# Mutating a nanobody against a DUF5611 protein

The target, a DUF5611 domain-containing protein from Thermoplasmata: MREYKIKKGHNVDLQDLVHKYFGVKGDVEKGFKFNAGAIGIVFIQKKGSSLFIDVEPSREKCSDFSVIRKWNDFLFEATGKTAKERKKELTKI

The starting nanobody: QVQLVESGGGLVQAGDSLRLSCAASGRTSIIYFMAWFRQAPGKEREFVAAINWSSGSTYYADSVRGRFTISKDNAKNTVNLRMNSLKSEDTAIYYCAAMIFTDSIPWWRESSYDYWGQGTQVTVSS

Predicted complex (target, then binder):
Amino acid sequence: MREYKIKKGHNVDLQDLVHKYFGVKGDVEKGFKFNAGAIGIVFIQKKGSSLFIDVEPSREKCSDFSVIRKWNDFLFEATGKTAKERKKELTKI
Amino acid sequence: QVQLVESGGGLVQAGDSLRLSCAASGRTSIIYFMAWFRQAPGKEREFVAAINWSSGSTYYADSVRGRFTISKDNAKNTVNLRMNSLKSEDTAIYYCAAMIFTDSIPWWRESSYDYWGQGTQVTVSS
Repeated sequence: MREYKIKKGHNVDLQDLVHKYFGVKGDVEKGFKFNAGAIGIVFIQKKGSSLFIDVEPSREKCSDFSVIRKWNDFLFEATGKTAKERKKELTKI
Repeated sequence: QVQLVESGGGLVQAGDSLRLSCAASGRTSIIYFMAWFRQAPGKEREFVAAINWSSGSTYYADSVRGRFTISKDNAKNTVNLRMNSLKSEDTAIYYCAAMIFTDSIPWWRESSYDYWGQGTQVTVSS
């Protein structure tokens, strides 16, 4: 389970965003799992200013980098933070 | 933030078994995946096996499926690679790696892994 701090002032309807990217609906406050295709099975939950995500990757290798780009775009829109910012926060001492 | 130390390498004969261990220390709570990669002389480093640290799900390269088994010991913060039916083609330096980032970077790609051990030599003689 990975915690992503949502950027201060970033405001998005996460349920609408999940539907936009993955075509599924669910209660993001209670958290839910969905099949994100070649990415794998995703759990997502919003708690206050934090987004909690877990991914069980597909066992099949995915050669289509557009799938990876779509996932990173989703995380950027959901958190307001770039991949570099998200990684820096996780490795910060 | 995470330190990795491999052990268990050595010289064995074809058909033998060998068990590698990787001890993780530091901020191990941020680990998403642990993996083994290997590099034979004159070749690029290649994926061998990976394990999801929380779920225990395992992933293998086709060349080792059925012969190698990756496992974890949460109490010791270790990941193990049991290698059966070793072949001369398995000769390589074996590296332990840890992934802490989940931004859909594939589990089979070297660039997905953030922390690396120094490696342990495995040599399989015929």

The site spans target strands (R2, Y4, I53 to P57), a loop (S58 to C62) and helical residues from F65 to T91. Numbering is sequential along each chain, without an antibody scheme. Nothing here was made or assayed; all structures and binding effects are predictions.

## Step 1: Y to H at position 32

In CDR1, Y32 hydrogen-bonds to the backbone of target V55 and lies against P57. The mutant underperforms the starting design in silico. Histidine only grazes target R2 and V55, and is probably too short to replace the tyrosine hydroxyl.

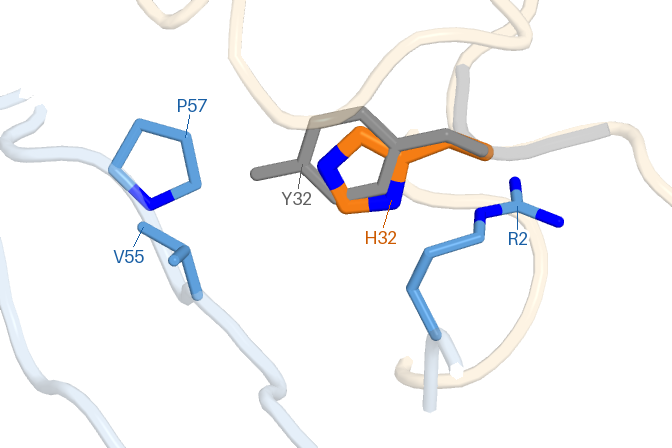
Y to H at position 32 near target R2, V55 and P57, with the old side chain gray, the new orange and target residues blue. These views use one predicted model apiece and draw its polar contacts as dashes; the description keeps to bonds found in a majority of the models.

## Step 2: D to S at position 103

D103, in CDR3, forms a salt bridge with target R86, hydrogen-bonds to Y4 and touches L75. The predicted effect is negative. Serine makes only glancing contacts, suggesting that the carboxylate's reach and charge matter here.

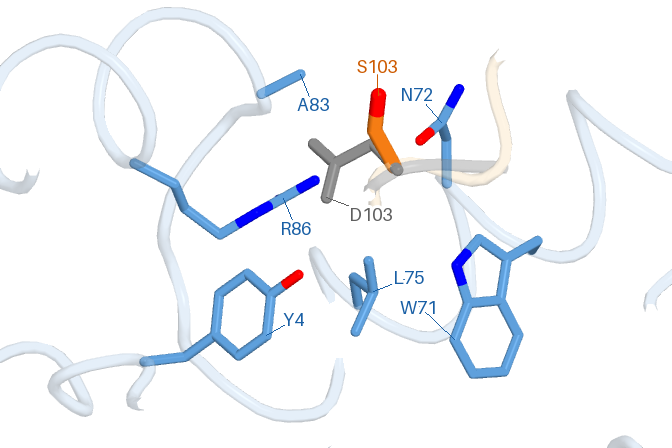
D to S at position 103, with target Y4, L75 and R86.

## Step 3: P to R at position 106

P106, in CDR3, rests on target I68. The modelled interface improves, and this becomes the running best. Arginine keeps that contact, while binder T102 gains target R2, binder I105 gains I68, and binder R109 loses F65. With no new salt bridge, the benefit may come from the loop resettling.

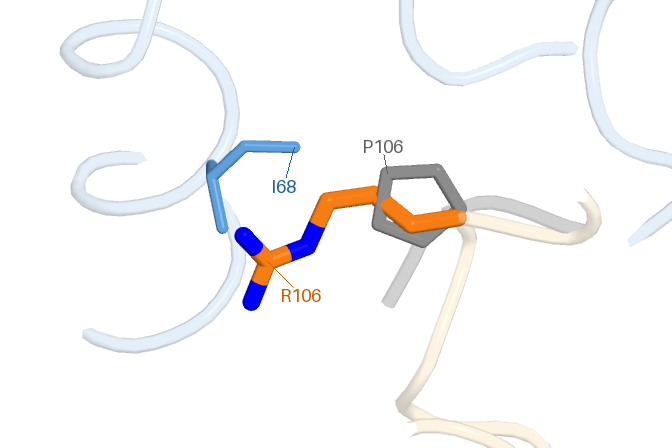
P to R at position 106, beside target I68.

## Step 4: M to K at position 99, I to L at 105, R to D at 106

Within CDR3, M99 has no stable target contact, I105 touches target I39 and I68, and R106 touches I68. The combination ranks worse and is dropped. L105 meets target I39, V55 and W71, but K99 and D106 hold nothing steadily. Losing both contacts with I68 may hurt, though no mutation is isolated.

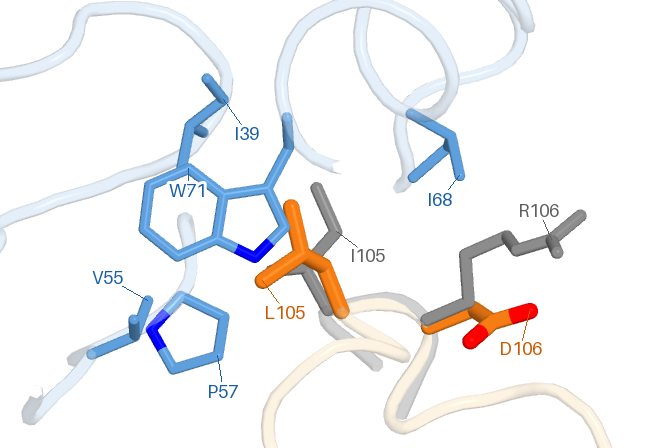
I to L at position 105 and R to D at 106, with target I39, V55, I68 and W71.

## Step 5: R to F at position 106

An aromatic ring replaces the arginine lying on target I68. It is predicted to be harmful, so R106 stays. Phenylalanine touches target F65 as well as I68, and binder R109 regains F65. These contacts do not explain the decline.

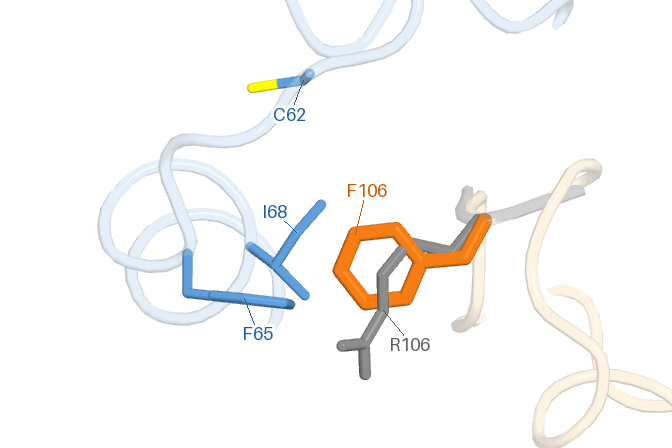
R to F at position 106, near target F65 and I68.

## Step 6: W to G at position 108

W108, in CDR3, covers target K61 and C62. The modelled interface deteriorates, and tryptophan is retained. Glycine has no lasting contact, so the likely cost is the lost packing against this target loop.

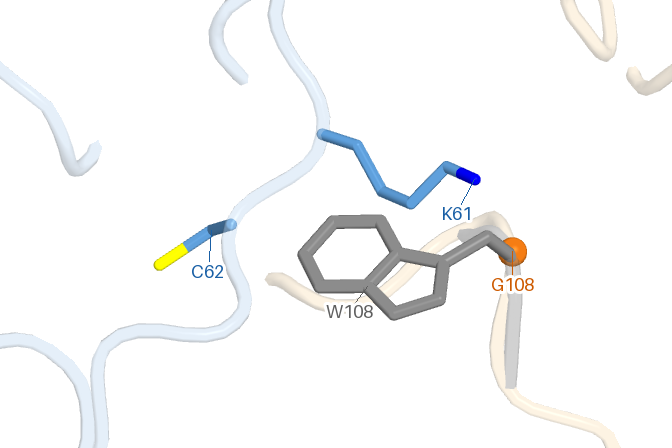
W to G at position 108, beside target K61 and C62.

## Step 7: S to K at position 55, I to W at 100, F to D at 101

S55, in CDR2, hydrogen-bonds to target E56. In CDR3, the I100 backbone bonds to target R2, and F101 lies against A83, R86, K87 and L90. This variant underperforms in silico and is discarded.

K55 forms a salt bridge with target D54, D101 forms one with R2, and W100 reaches L90 and T91. However, binder positions 30 and 100 lose their backbone bonds to R2, and the phenylalanine packing disappears. Together, these losses may outweigh the new charge pairs.

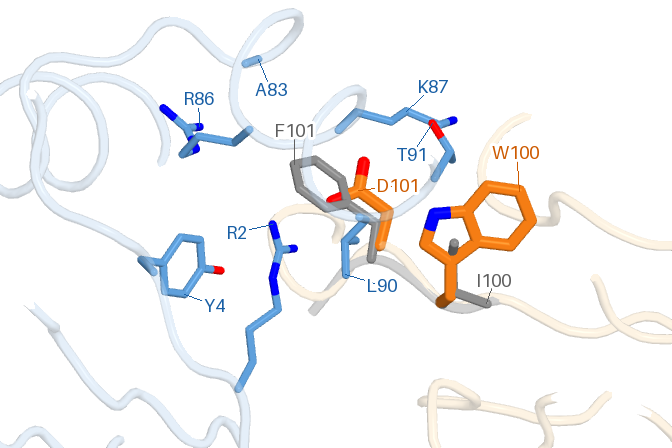
I to W at position 100 and F to D at 101, with target R2, K87, L90 and T91.

## Step 8: W to Y at position 108

A smaller aromatic replaces the tryptophan on target K61 and C62. The swap is predicted to be harmless but is not adopted. Tyrosine still touches K61 and hydrogen-bonds to the C62 backbone, apparently supplying what glycine could not.

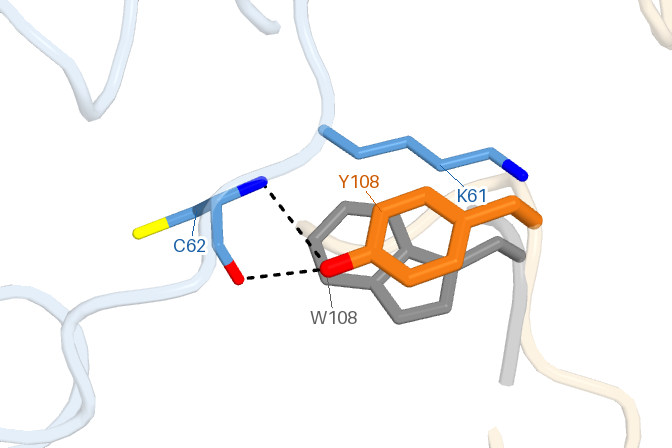
W to Y at position 108, with target K61 and C62.

## Step 9: I to V at position 31, N to K at 52, T to I at 102

I31 (CDR1) brushes target R2, N52 (CDR2) hydrogen-bonds to E56, and T102 (CDR3) touches R2 and bonds to Y4. The trio outperforms the running best in silico, and all three carry forward.

K52 forms salt bridges with target D54 and E56 and bonds to the V55 backbone. I102 spreads over target R2, Y4 and I53 to V55, while V31 remains peripheral. Binder Y32 gains R2 and D54, although binder Y59 loses its bond to E56. Charge pairing and broader nonpolar packing are both plausible causes, but their shares cannot be separated.

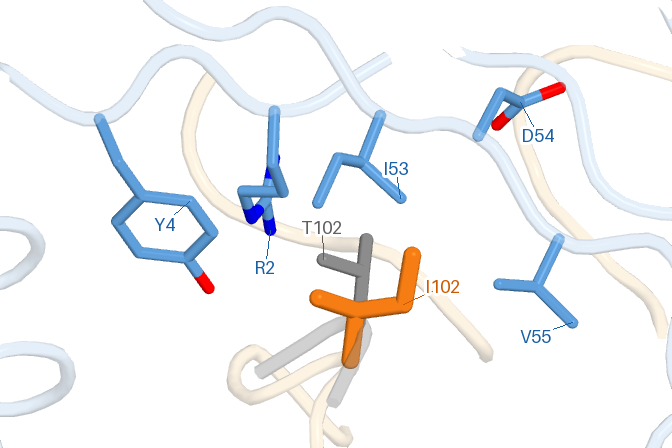
T to I at position 102, among target R2, Y4, I53, D54 and V55.

## Step 10: S to R at position 57

S57, in CDR2, hydrogen-bonds to target E56. The ranking hardly moves, and serine stays. Arginine lies along target E56 and R59, where repulsion from R59 may offset the added packing.

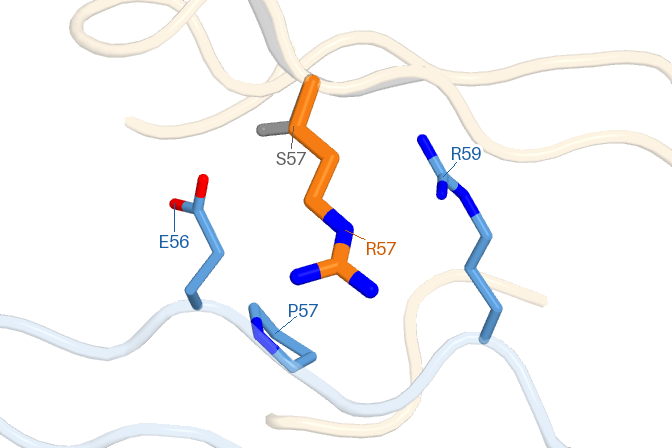
S to R at position 57, near target E56 and R59.

## Step 11: S to D at position 104

In the running best, CDR3 residue S104 has no persistent target contact. The predicted effect is positive, and the mutation is kept. Aspartate touches target I68, and the backbones of binder I102 and D103 gain hydrogen bonds to W71 and N72. Binder F101 trades target A83 and R86 for T91. Since D104 forms no salt bridge, better seating of the loop is a plausible reason.

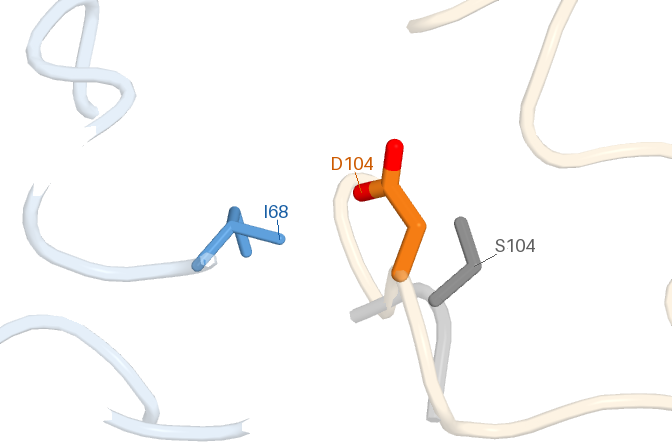
S to D at position 104, beside target I68.

## Step 12: F to Y at position 101

Binder F101 now sits on target K87, L90 and T91. The predicted effect is neutral, so phenylalanine remains. Tyrosine touches the same residues, suggesting that its hydroxyl adds little. Binder Q1 and R27 lose bonds to the target backbone, while R27 gains contact with T91.

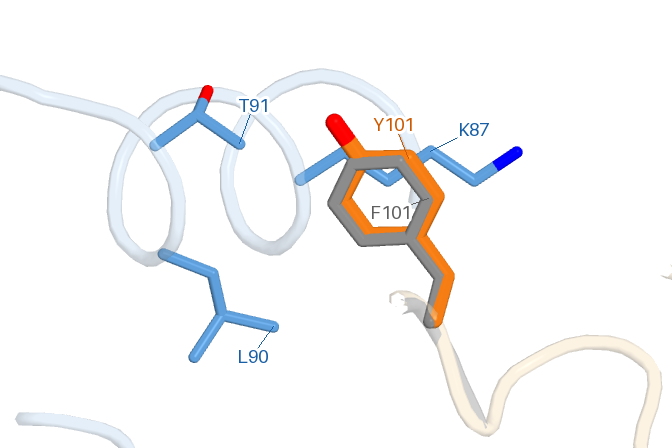
F to Y at position 101, against target K87, L90 and T91.

## Step 13: I to V at position 105

Binder I105 now contacts target I39 and P57. Valine ranks about level and is not taken forward. It keeps both contacts and adds target V55, so either branched side chain seems to fit this nonpolar patch.

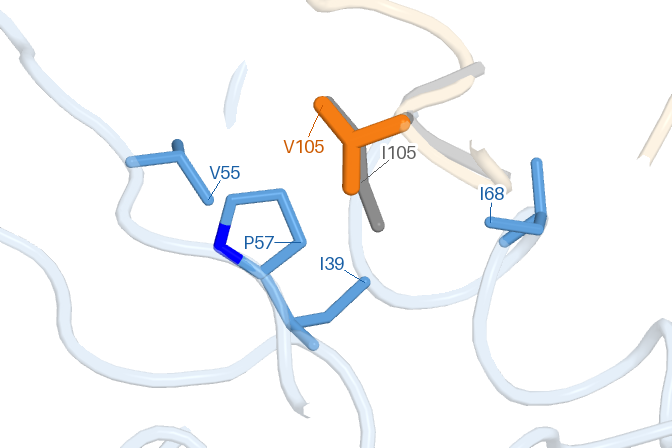
I to V at position 105, with target I39, V55 and P57.

## Step 14: I to V at position 100, D to F at 104, W to Y at 108

The binder's I100 backbone bonds to target R2, its D104 touches I68, and its W108 covers K61 and C62. The set ranks worse and is rejected.

V100 keeps its bond, and Y108 behaves as it did when tolerated alone. F104 reaches target I39, C62, V67, I68 and W71, but binder I102 and D103 lose their backbone bonds to W71 and N72, with D103 bonding to W71 instead. The bulky ring may displace the loop, though it is not tested alone.

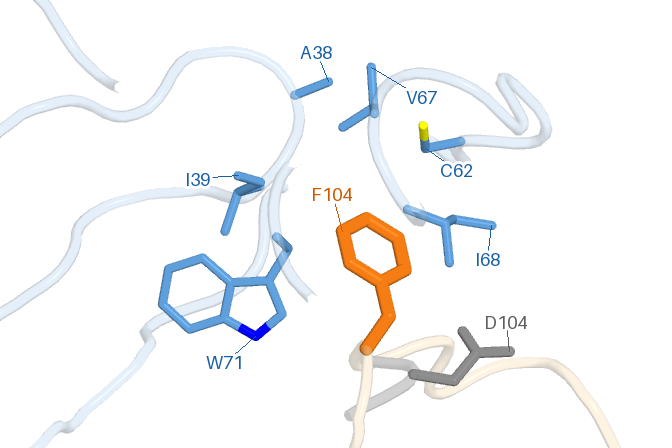
D to F at position 104, among target I39, C62, V67, I68 and W71.

## Step 15: Y to F at position 32, R to L at 106, W to G at 108

Binder Y32 touches target R2 and hydrogen-bonds to D54 and V55. Binder R106 lies on F65 and I68, and W108 on K61 and C62. The modelled interface deteriorates sharply, and none is kept.

Lacking a hydroxyl, F32 loses both bonds and touches only target P57. L106 shifts to target C62, and G108 holds nothing. Glycine already ranked worse alone, and the other losses probably compound that.

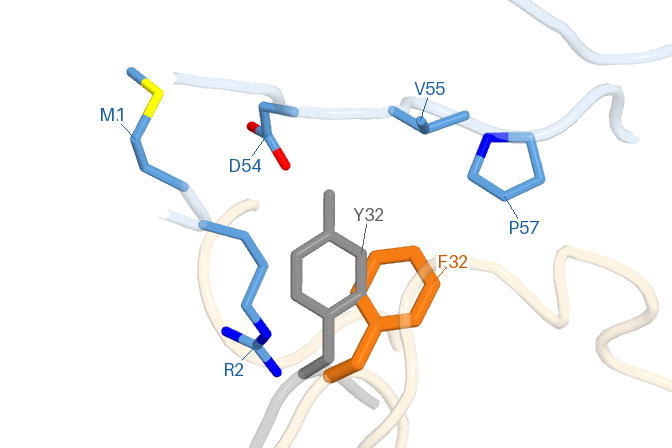
Y to F at position 32, near target R2, D54, V55 and P57.

## Step 16: S to G at position 57

This removes the binder hydroxyl that bonds to target E56. The design ranks much the same, and the running best stands. Glycine scarcely reaches target E56 or R59, so the bond seems dispensable, perhaps because binder K52 and S55 also engage E56.

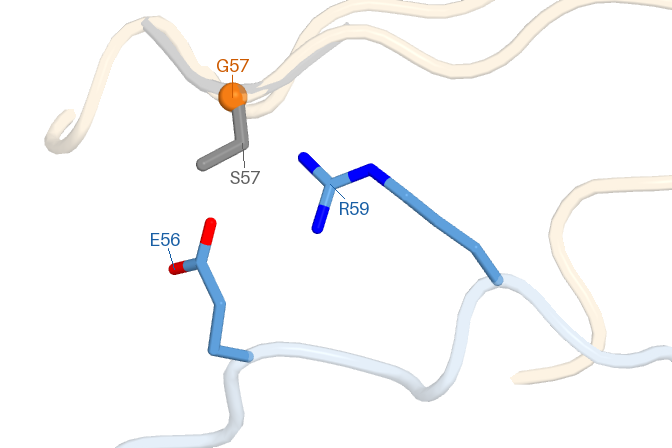
S to G at position 57, near target E56 and R59.

## The resulting design

The best design overall comes from step 11: QVQLVESGGGLVQAGDSLRLSCAASGRTSIVYFMAWFRQAPGKEREFVAAIKWSSGSTYYADSVRGRFTISKDNAKNTVNLRMNSLKSEDTAIYYCAAMIFIDDIRWWRESSYDYWGQGTQVTVSS

It carries V31, K52, I102, D104 and R106. It ranks far better than the start, and its interface is predicted with confidence.

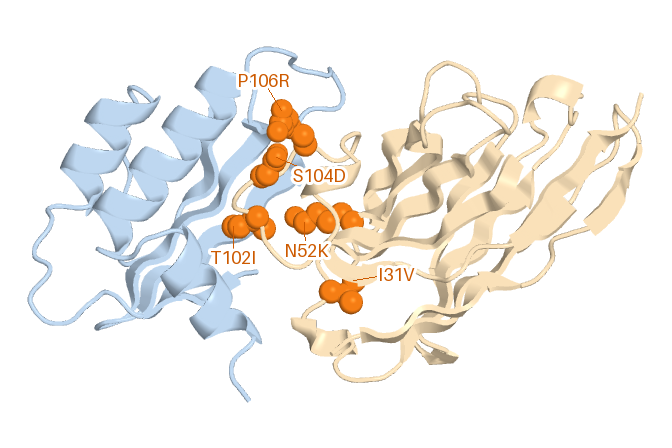
The final complex, with the target pale blue, the binder pale orange and side chains that differ from the start as orange spheres.

## What this target wants

Along the target strands, the predictions favor tyrosine at binder position 32, bonding to D54 and V55. They also favor lysine at 52 facing acidic D54 and E56, with isoleucine at 102 against R2 and I53, although these two are only assessed as part of a group.

Against the target helices, they favor aspartate at 103 for R86, and aspartate at 104 and arginine at 106 beside I68. Position 101 accepts phenylalanine or tyrosine, 105 accepts isoleucine or valine, and 57 is permissive. Over the target loop, 108 suits tryptophan or tyrosine; neighboring W107 also makes broad contact but is never varied.

The predictions argue against histidine at 32, serine at 103, phenylalanine at 106 and glycine at 108. They also suggest avoiding extra packing or salt bridges that come at the expense of the binder's backbone hydrogen bonds.